A nanobody on the KH-like domain of Der

The binder covers a face of beta strands, with a neighbouring helix and loops at its edges, on the KH-like domain of the GTPase Der from Citrifermentans bemidjiense. Every structure here is computed, and every change in binding is predicted rather than measured.

The target: KRVTTGELNRVFTQAVDENHAPLSAGRRVKFYFATQVAVKPPSFVVFTNCPEGIHFSYERYIMNRFREAFGFNGTPLKLIFRGRD

The starting nanobody: EVQLAESGGGLVEPGGSLRLSCAASGRTLGIIRMGWGRQAPGKQRELVATINIGGRKKYVDSVKGRFTISRDNAKNTVYLQMNSLKPEDTAVYYCNAKRINADLRESDSWGQGTQVTVSS

Folding the sequences together gives this model.
């Protein structure tokens, strides 16, 4: 199942605005955008200033927001954080 | 693979305008940036304008203020509005798309090119 990039980023931005990521090593985590990169399983790359600093519980929070928004309940998802080039 | 279809090139006088279009089709999952490069005779291809999926635009200095890149989010289509054209802008213009895969490997695809000639 493919999700449009526009819908993905609308859901992503809303999720972050409603629950900001914790600080990472005393620094604010910034998210730039997200894109889908695979469908089996649905896999998403999220670009951020600190890809190694995303807490596991926050990753789960975002994954659950994607499941709820896009109908992936009960589906394994893959969420990959990457630094910006 | 990604197929990139350019249109809009042509011959114009100095000071004139052209609008280039590029539509991406085929394997479009994971596109994170689209843009335009150009290659003048005897020179290497250079990216001149890009737009990422977050909407951030970048331009080389030689075209700032004259060229505008834009994107139709729904259709994987980008446009390059070229105003105040100069003979130095004469080149083959190529559409570019950058994809990322699930292994975080990036790849670039290029179109076949459209000729822009600025001459009196």

Residues are numbered sequentially along each chain, without an antibody numbering scheme. At the start, the binder's CDR1 loop lies against target Arg2 and the strand around Gln36, CDR2 meets Thr5, Phe33 and Thr35, and CDR3 covers Val45, Phe47, Ile80 and Arg82. Each candidate is made from the current lead, initially this design, and compared with it.

The G30H candidate has a far lower predicted affinity. Gly30, in CDR1, makes a backbone-to-backbone hydrogen bond with the target's Gln36, whereas the histidine version finds no reliable binding arrangement. Such a close approach may leave little room for a side chain.

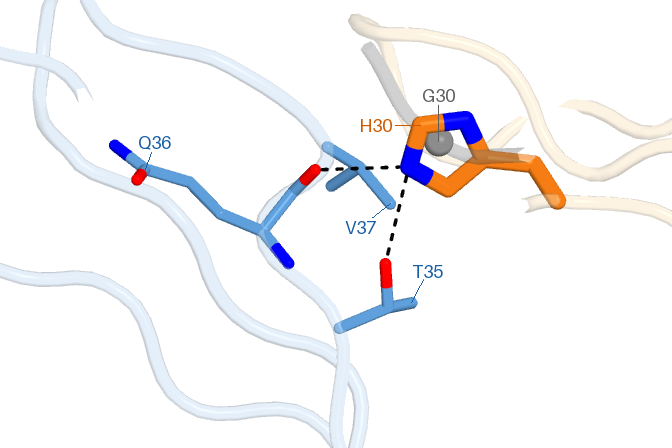
G30H beside target Thr35, Gln36 and Val37, with the old side chain gray, the new one orange and target residues blue. These views use one predicted model apiece and draw its polar contacts as dashes; a bond that most other predictions lack is treated as absent in the text.

For the binder carrying G30W, association is predicted to be strongly disfavored. Tryptophan replaces the same glycine beside target Gln36, and again the complex cannot be modelled with confidence, which fits a shortage of space.

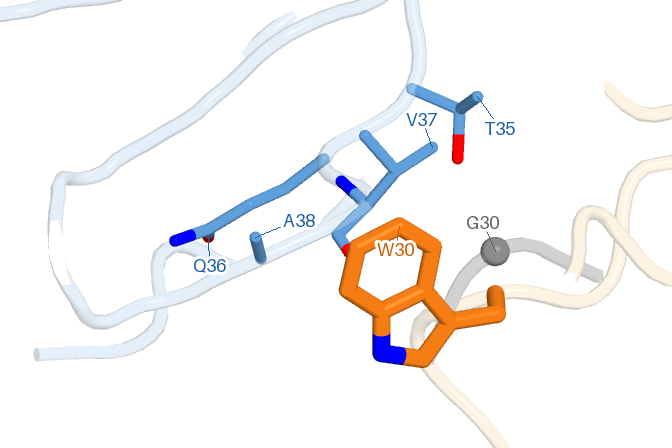
G30W laid onto the earlier design's pose, with target Thr35, Gln36, Val37 and Ala38.

When L104F is introduced, the modelled complex is tighter. In CDR3, leucine rests on the target's Val45, Ile80 and Arg82. Phenylalanine keeps Val45 and Ile80, reaches Val37, Ser43 and Lys78, and makes a backbone hydrogen bond to Arg82. Binder Ile100 also settles onto target Val37 and Val45. Better coverage of this greasy patch seems to outweigh CDR1's lost hydrogen bonds and lost contact with target Thr35. This becomes the current lead.

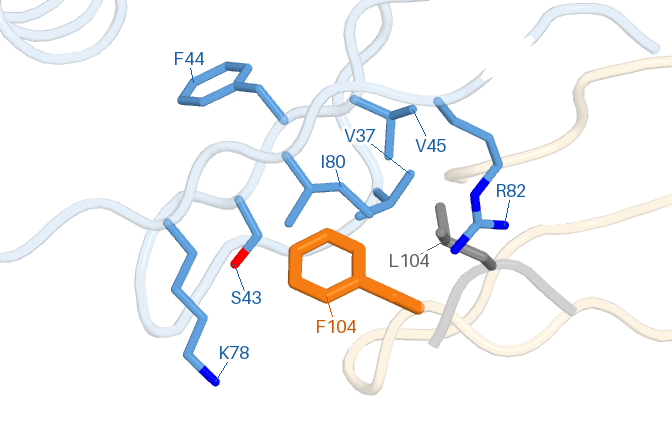
L104F among target Val37, Ser43, Val45, Lys78, Ile80 and Arg82.

With I53S and I100F, the binder is expected to bind much less avidly. In CDR2, serine only grazes the target's Phe33, where isoleucine sat firmly, although binder Asn52 now meets that ring. In CDR3, Phe100 adds target Phe47 and Arg82 to Val37 and Val45. Lost hydrophobic packing at 53 or an ill-fitting ring at 100 could be responsible.

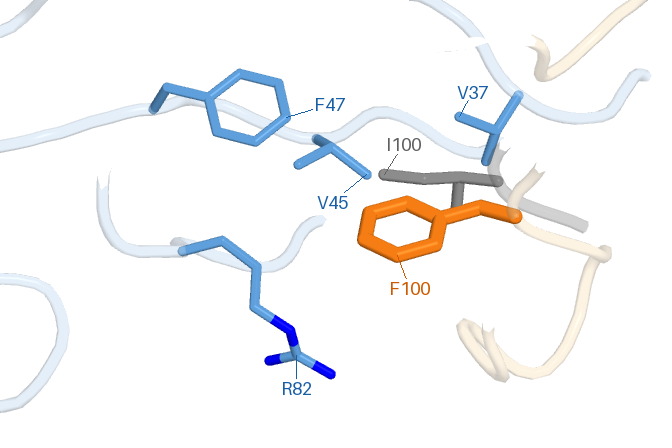
I100F with target Val37, Val45, Phe47 and Arg82.

Pairing L29S with G30F gives a far lower predicted affinity. Binder Leu29 had nestled against target Arg2, Gln36, Val37 and Ala38, with Gly30 brushing the strand. The candidate has no dependable pose, so shrinking the leucine and enlarging the glycine both remain suspects.

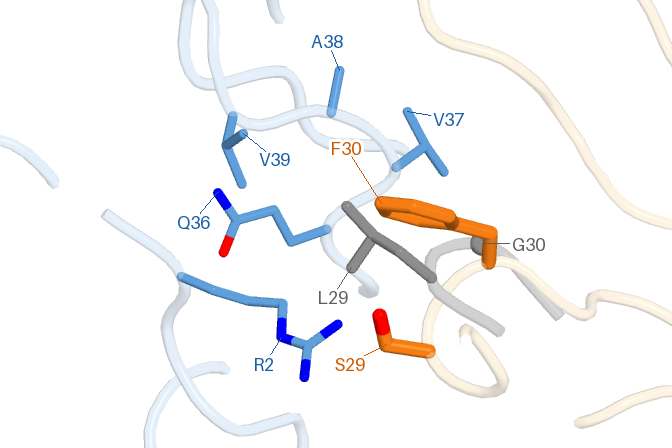
L29S and G30F with target Arg2, Gln36, Val37, Ala38 and Val39.

For A102F, computed association is heavily disfavored. This CDR3 alanine skims the target's Val37 and Ala38, and phenylalanine merely skims Ala38 and Lys78, while binder Ile53 gains target Thr35. The contacts do not explain so large a drop.

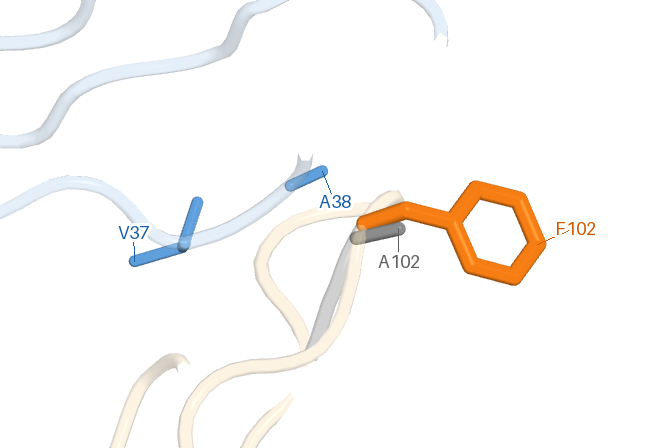
A102F near target Val37 and Ala38.

When N52D and D108Y are introduced, the predicted complex is tighter. Asn52, in CDR2, hardly reaches the target's Arg84, but aspartate forms a salt bridge with it and leans on Phe33. Position 108, in CDR3, has no lasting target contact either way. Charge pairing is the likelier explanation, though neither mutation is tested alone. Both enter the current lead.

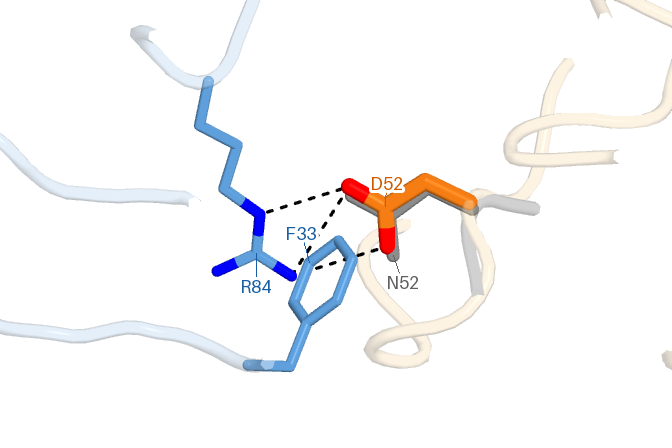
N52D with target Phe33 and Arg84.

With L29W and F104W, the binder is expected to bind far less avidly. Trp29 keeps the target's Arg2, Val37 and Ala38 but loses Gln36. Trp104 retains the phenylalanine's contacts and adds target Phe44. Either ring may be too large for its site, since touching more residues need not mean fitting better.

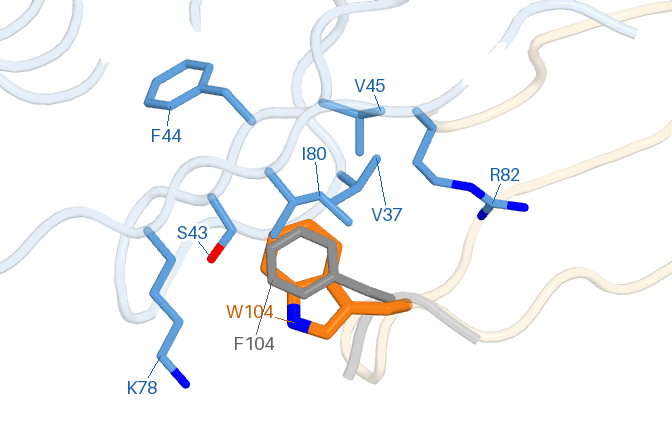
F104W among target Val37, Ser43, Phe44, Val45, Lys78, Ile80 and Arg82.

The candidate with I32F and R56W has a much lower computed affinity. In the current lead, CDR1's Ile32 touches target Phe47, while CDR2's Arg56 lies against target Arg84, despite their like charges, and hydrogen bonds to the backbone of Asp85. With the aromatics in place, no convincing pose emerges, and the cause cannot be assigned to either.

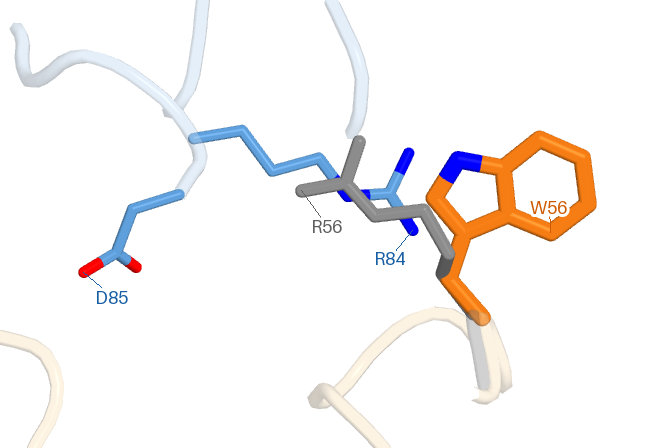
R56W laid onto the earlier design's pose, with target Arg84 and Asp85.

For the binder carrying L29G and N at position 30 (G30N), predicted association is strongly disfavored. Glycine gives up Leu29's snug contact with target Arg2 and Gln36 through Ala38, and Asn30 only brushes Gln36. Binder Ile32 gains target Thr35 and Ile100 gains Phe47, apparently too little to compensate.

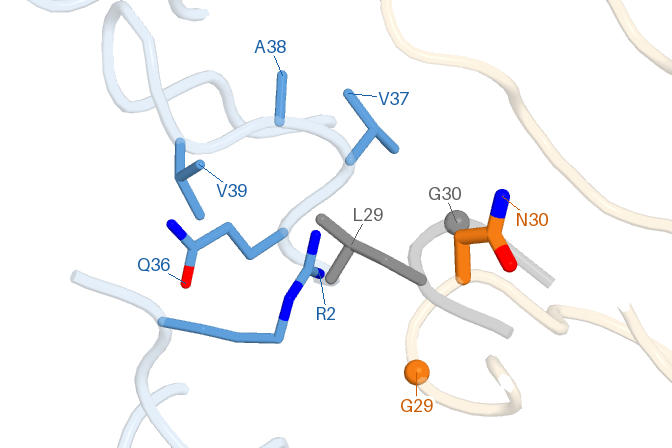
L29G and G30N with target Arg2, Gln36, Val37, Ala38 and Val39.

When G55Q and I100W are introduced, the modelled complex is much weaker. CDR2 position 55 stays at the fringe of target Arg84, while Trp100 adds Arg82 to Val37 and Val45. New polar links form to target Lys78 and Arg84, but binder Leu29 leaves Gln36, and binder Phe104 and Glu106 lose their hydrogen bond and salt bridge to Arg82. The bulky ring may be displacing CDR3, though the glutamine could contribute.

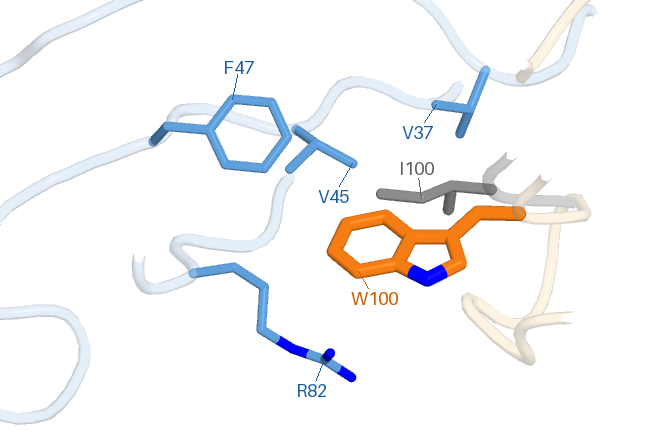
I100W with target Val37, Val45, Phe47 and Arg82.

With I53L and G54D, the binder is expected to bind more avidly. Leu53 keeps the target's Phe33 and reaches Thr5 in the helix. Asp54 turns glycine's faint contacts into packing on Phe33 and a salt bridge with Arg84. Binder Arg33 also pairs with target Asp85, and Ile100 gains Phe47. Shape and charge may both help, and the pair is carried into the current lead.

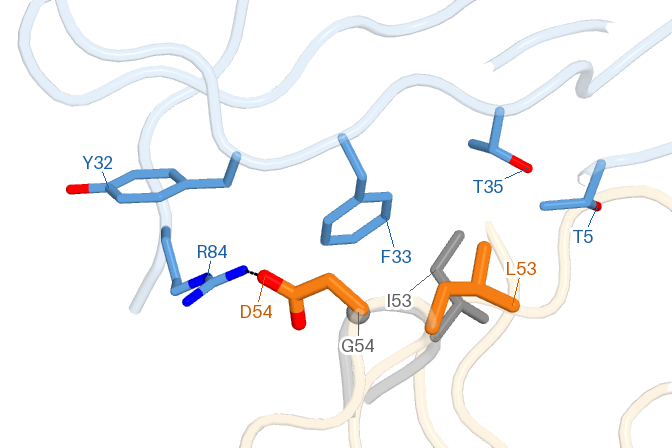
I53L and G54D with target Thr5, Tyr32, Phe33, Thr35 and Arg84.

The I100Y candidate has a lower predicted affinity. Tyrosine keeps isoleucine's contacts with target Val37, Val45 and Phe47 and extends to Arg82. Binder Leu53 gains target Thr35 and Ala102 bonds to Lys78, but Phe104 loses its hydrogen bond to Arg82. Every aromatic tried at 100 reaches that arginine, and this isolated mutation suggests that a ring fits less well than isoleucine.

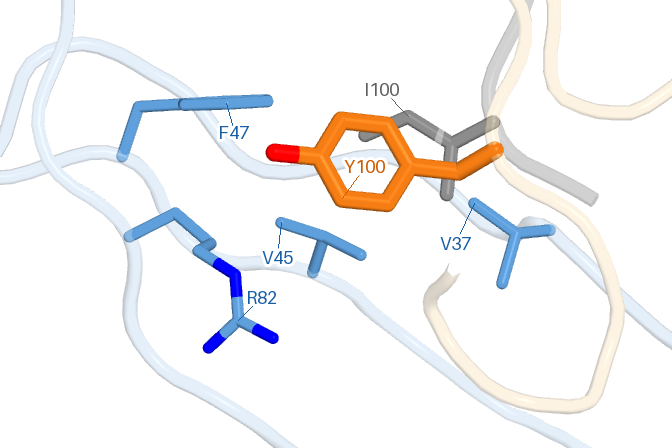
I100Y with target Val37, Val45, Phe47 and Arg82.

For R56K with N101T, computed association is on par with the current lead, which stays. Lysine still lies against target Arg84, without arginine's close approach of like charges, and CDR3 position 101 still just grazes Val37. Any relief may be offset by binder Ile100 slipping off target Val45 and Phe47.

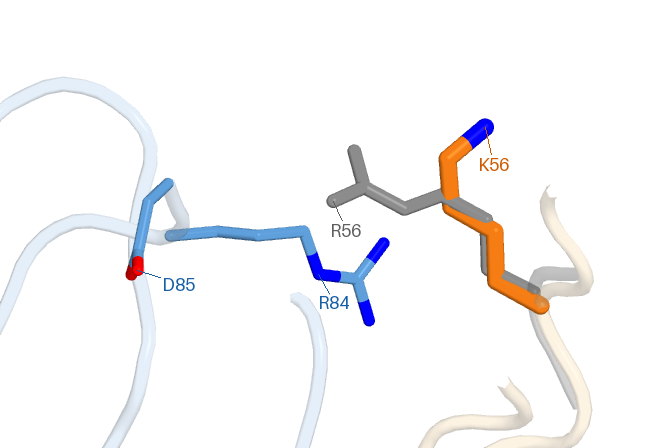
R56K with target Arg84 and Asp85.

When N101R is introduced, the predicted complex is about as tight as before, and the mutation is not kept. Arginine, like asparagine, scarcely meets the target's Val37, so its charge probably has little to act on.

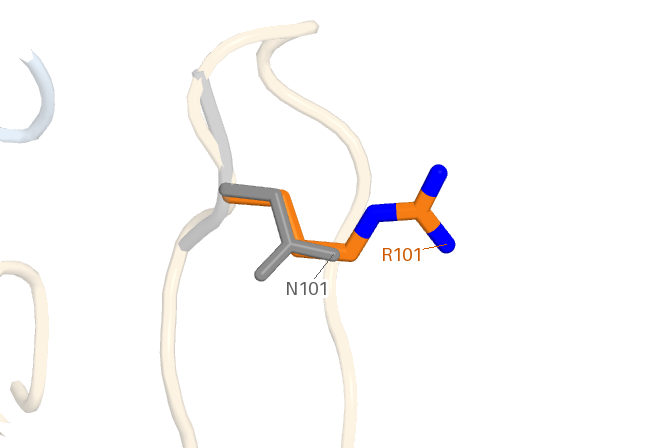
N101R, with no target residue close enough to be drawn.

With R56L and K58R, the binder is expected to bind much as before, leaving the current lead in place. Leu56 keeps contact with target Arg84 and removes a repulsion. However, Arg58, also in CDR2, brings its own positive charge near Arg84 and gives up lysine's hydrogen bond to the target's Asp85 backbone. The effects may cancel.

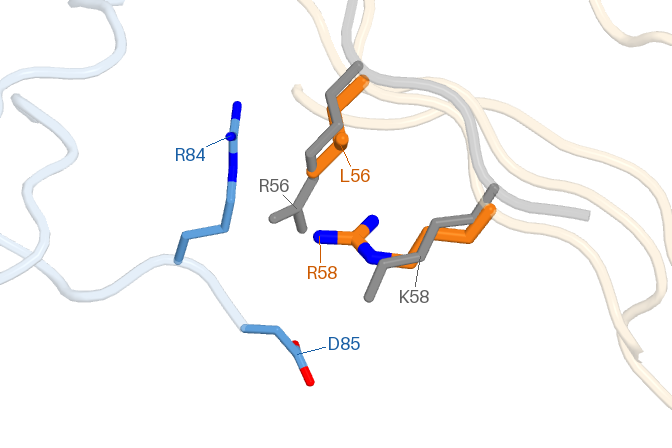
R56L and K58R with target Arg84 and Asp85.

The candidate with L29W and R56E has a far lower predicted affinity. Trp29 touches the same target residues as leucine, and Glu56 rests on Arg84 without forming a salt bridge. Binder Lys58 loses its bond to target Asp85, and Ile100 loses Val45. Both candidates with Trp29 fare badly, which casts suspicion on its bulk without isolating it.

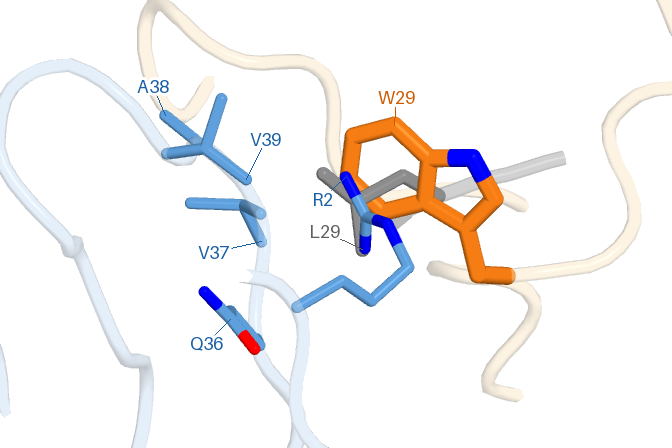
L29W with target Arg2, Gln36, Val37, Ala38 and Val39.

The best design overall carries N52D, I53L, G54D, L104F and D108Y, and is predicted to bind far better than the start. Its interface is modelled with confidence, and again shows the hydrogen bonds from binder Thr28 to target Arg2 and from Gly30 to Gln36.

Its sequence: EVQLAESGGGLVEPGGSLRLSCAASGRTLGIIRMGWGRQAPGKQRELVATIDLDGRKKYVDSVKGRFTISRDNAKNTVYLQMNSLKPEDTAVYYCNAKRINADFRESYSWGQGTQVTVSS

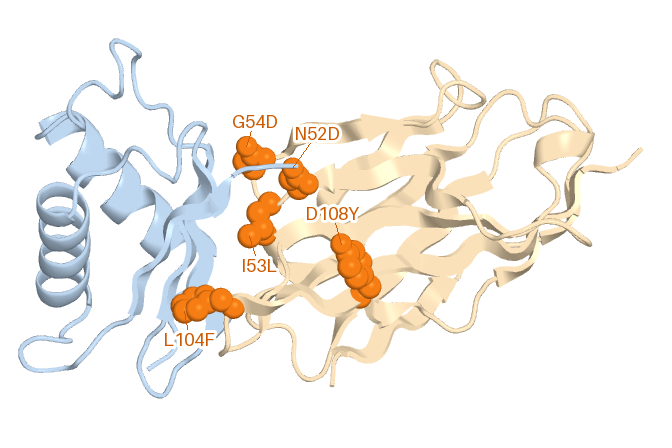
The whole final complex, with the target pale blue, the binder pale orange and side chains that differ from the start as orange spheres.

The predictions favor hydrophobic side chains of the appropriate size on this target's strands. Phenylalanine at binder position 104 covers target Val37, Val45 and Ile80, with isoleucine at 100 beside it and isoleucine at 32 on target Phe47. Along the target's Gln36 strand, they favor keeping leucine at 29 and glycine at 30. At the other edge, the preferred combination puts leucine at 53 on target Thr5 and Phe33, and aspartates at 52 and 54 against target Arg84, while binder Arg33 and Lys98 pair with target Asp85.

Binder positions 56 and 101 tolerate some variation without predicted gain. The predictions argue against bulky side chains at 30, aromatics at 100 and phenylalanine at 102, and, less certainly because they were only tried in pairs, against tryptophan at 29 or 104 and tiny residues at 29 or 53.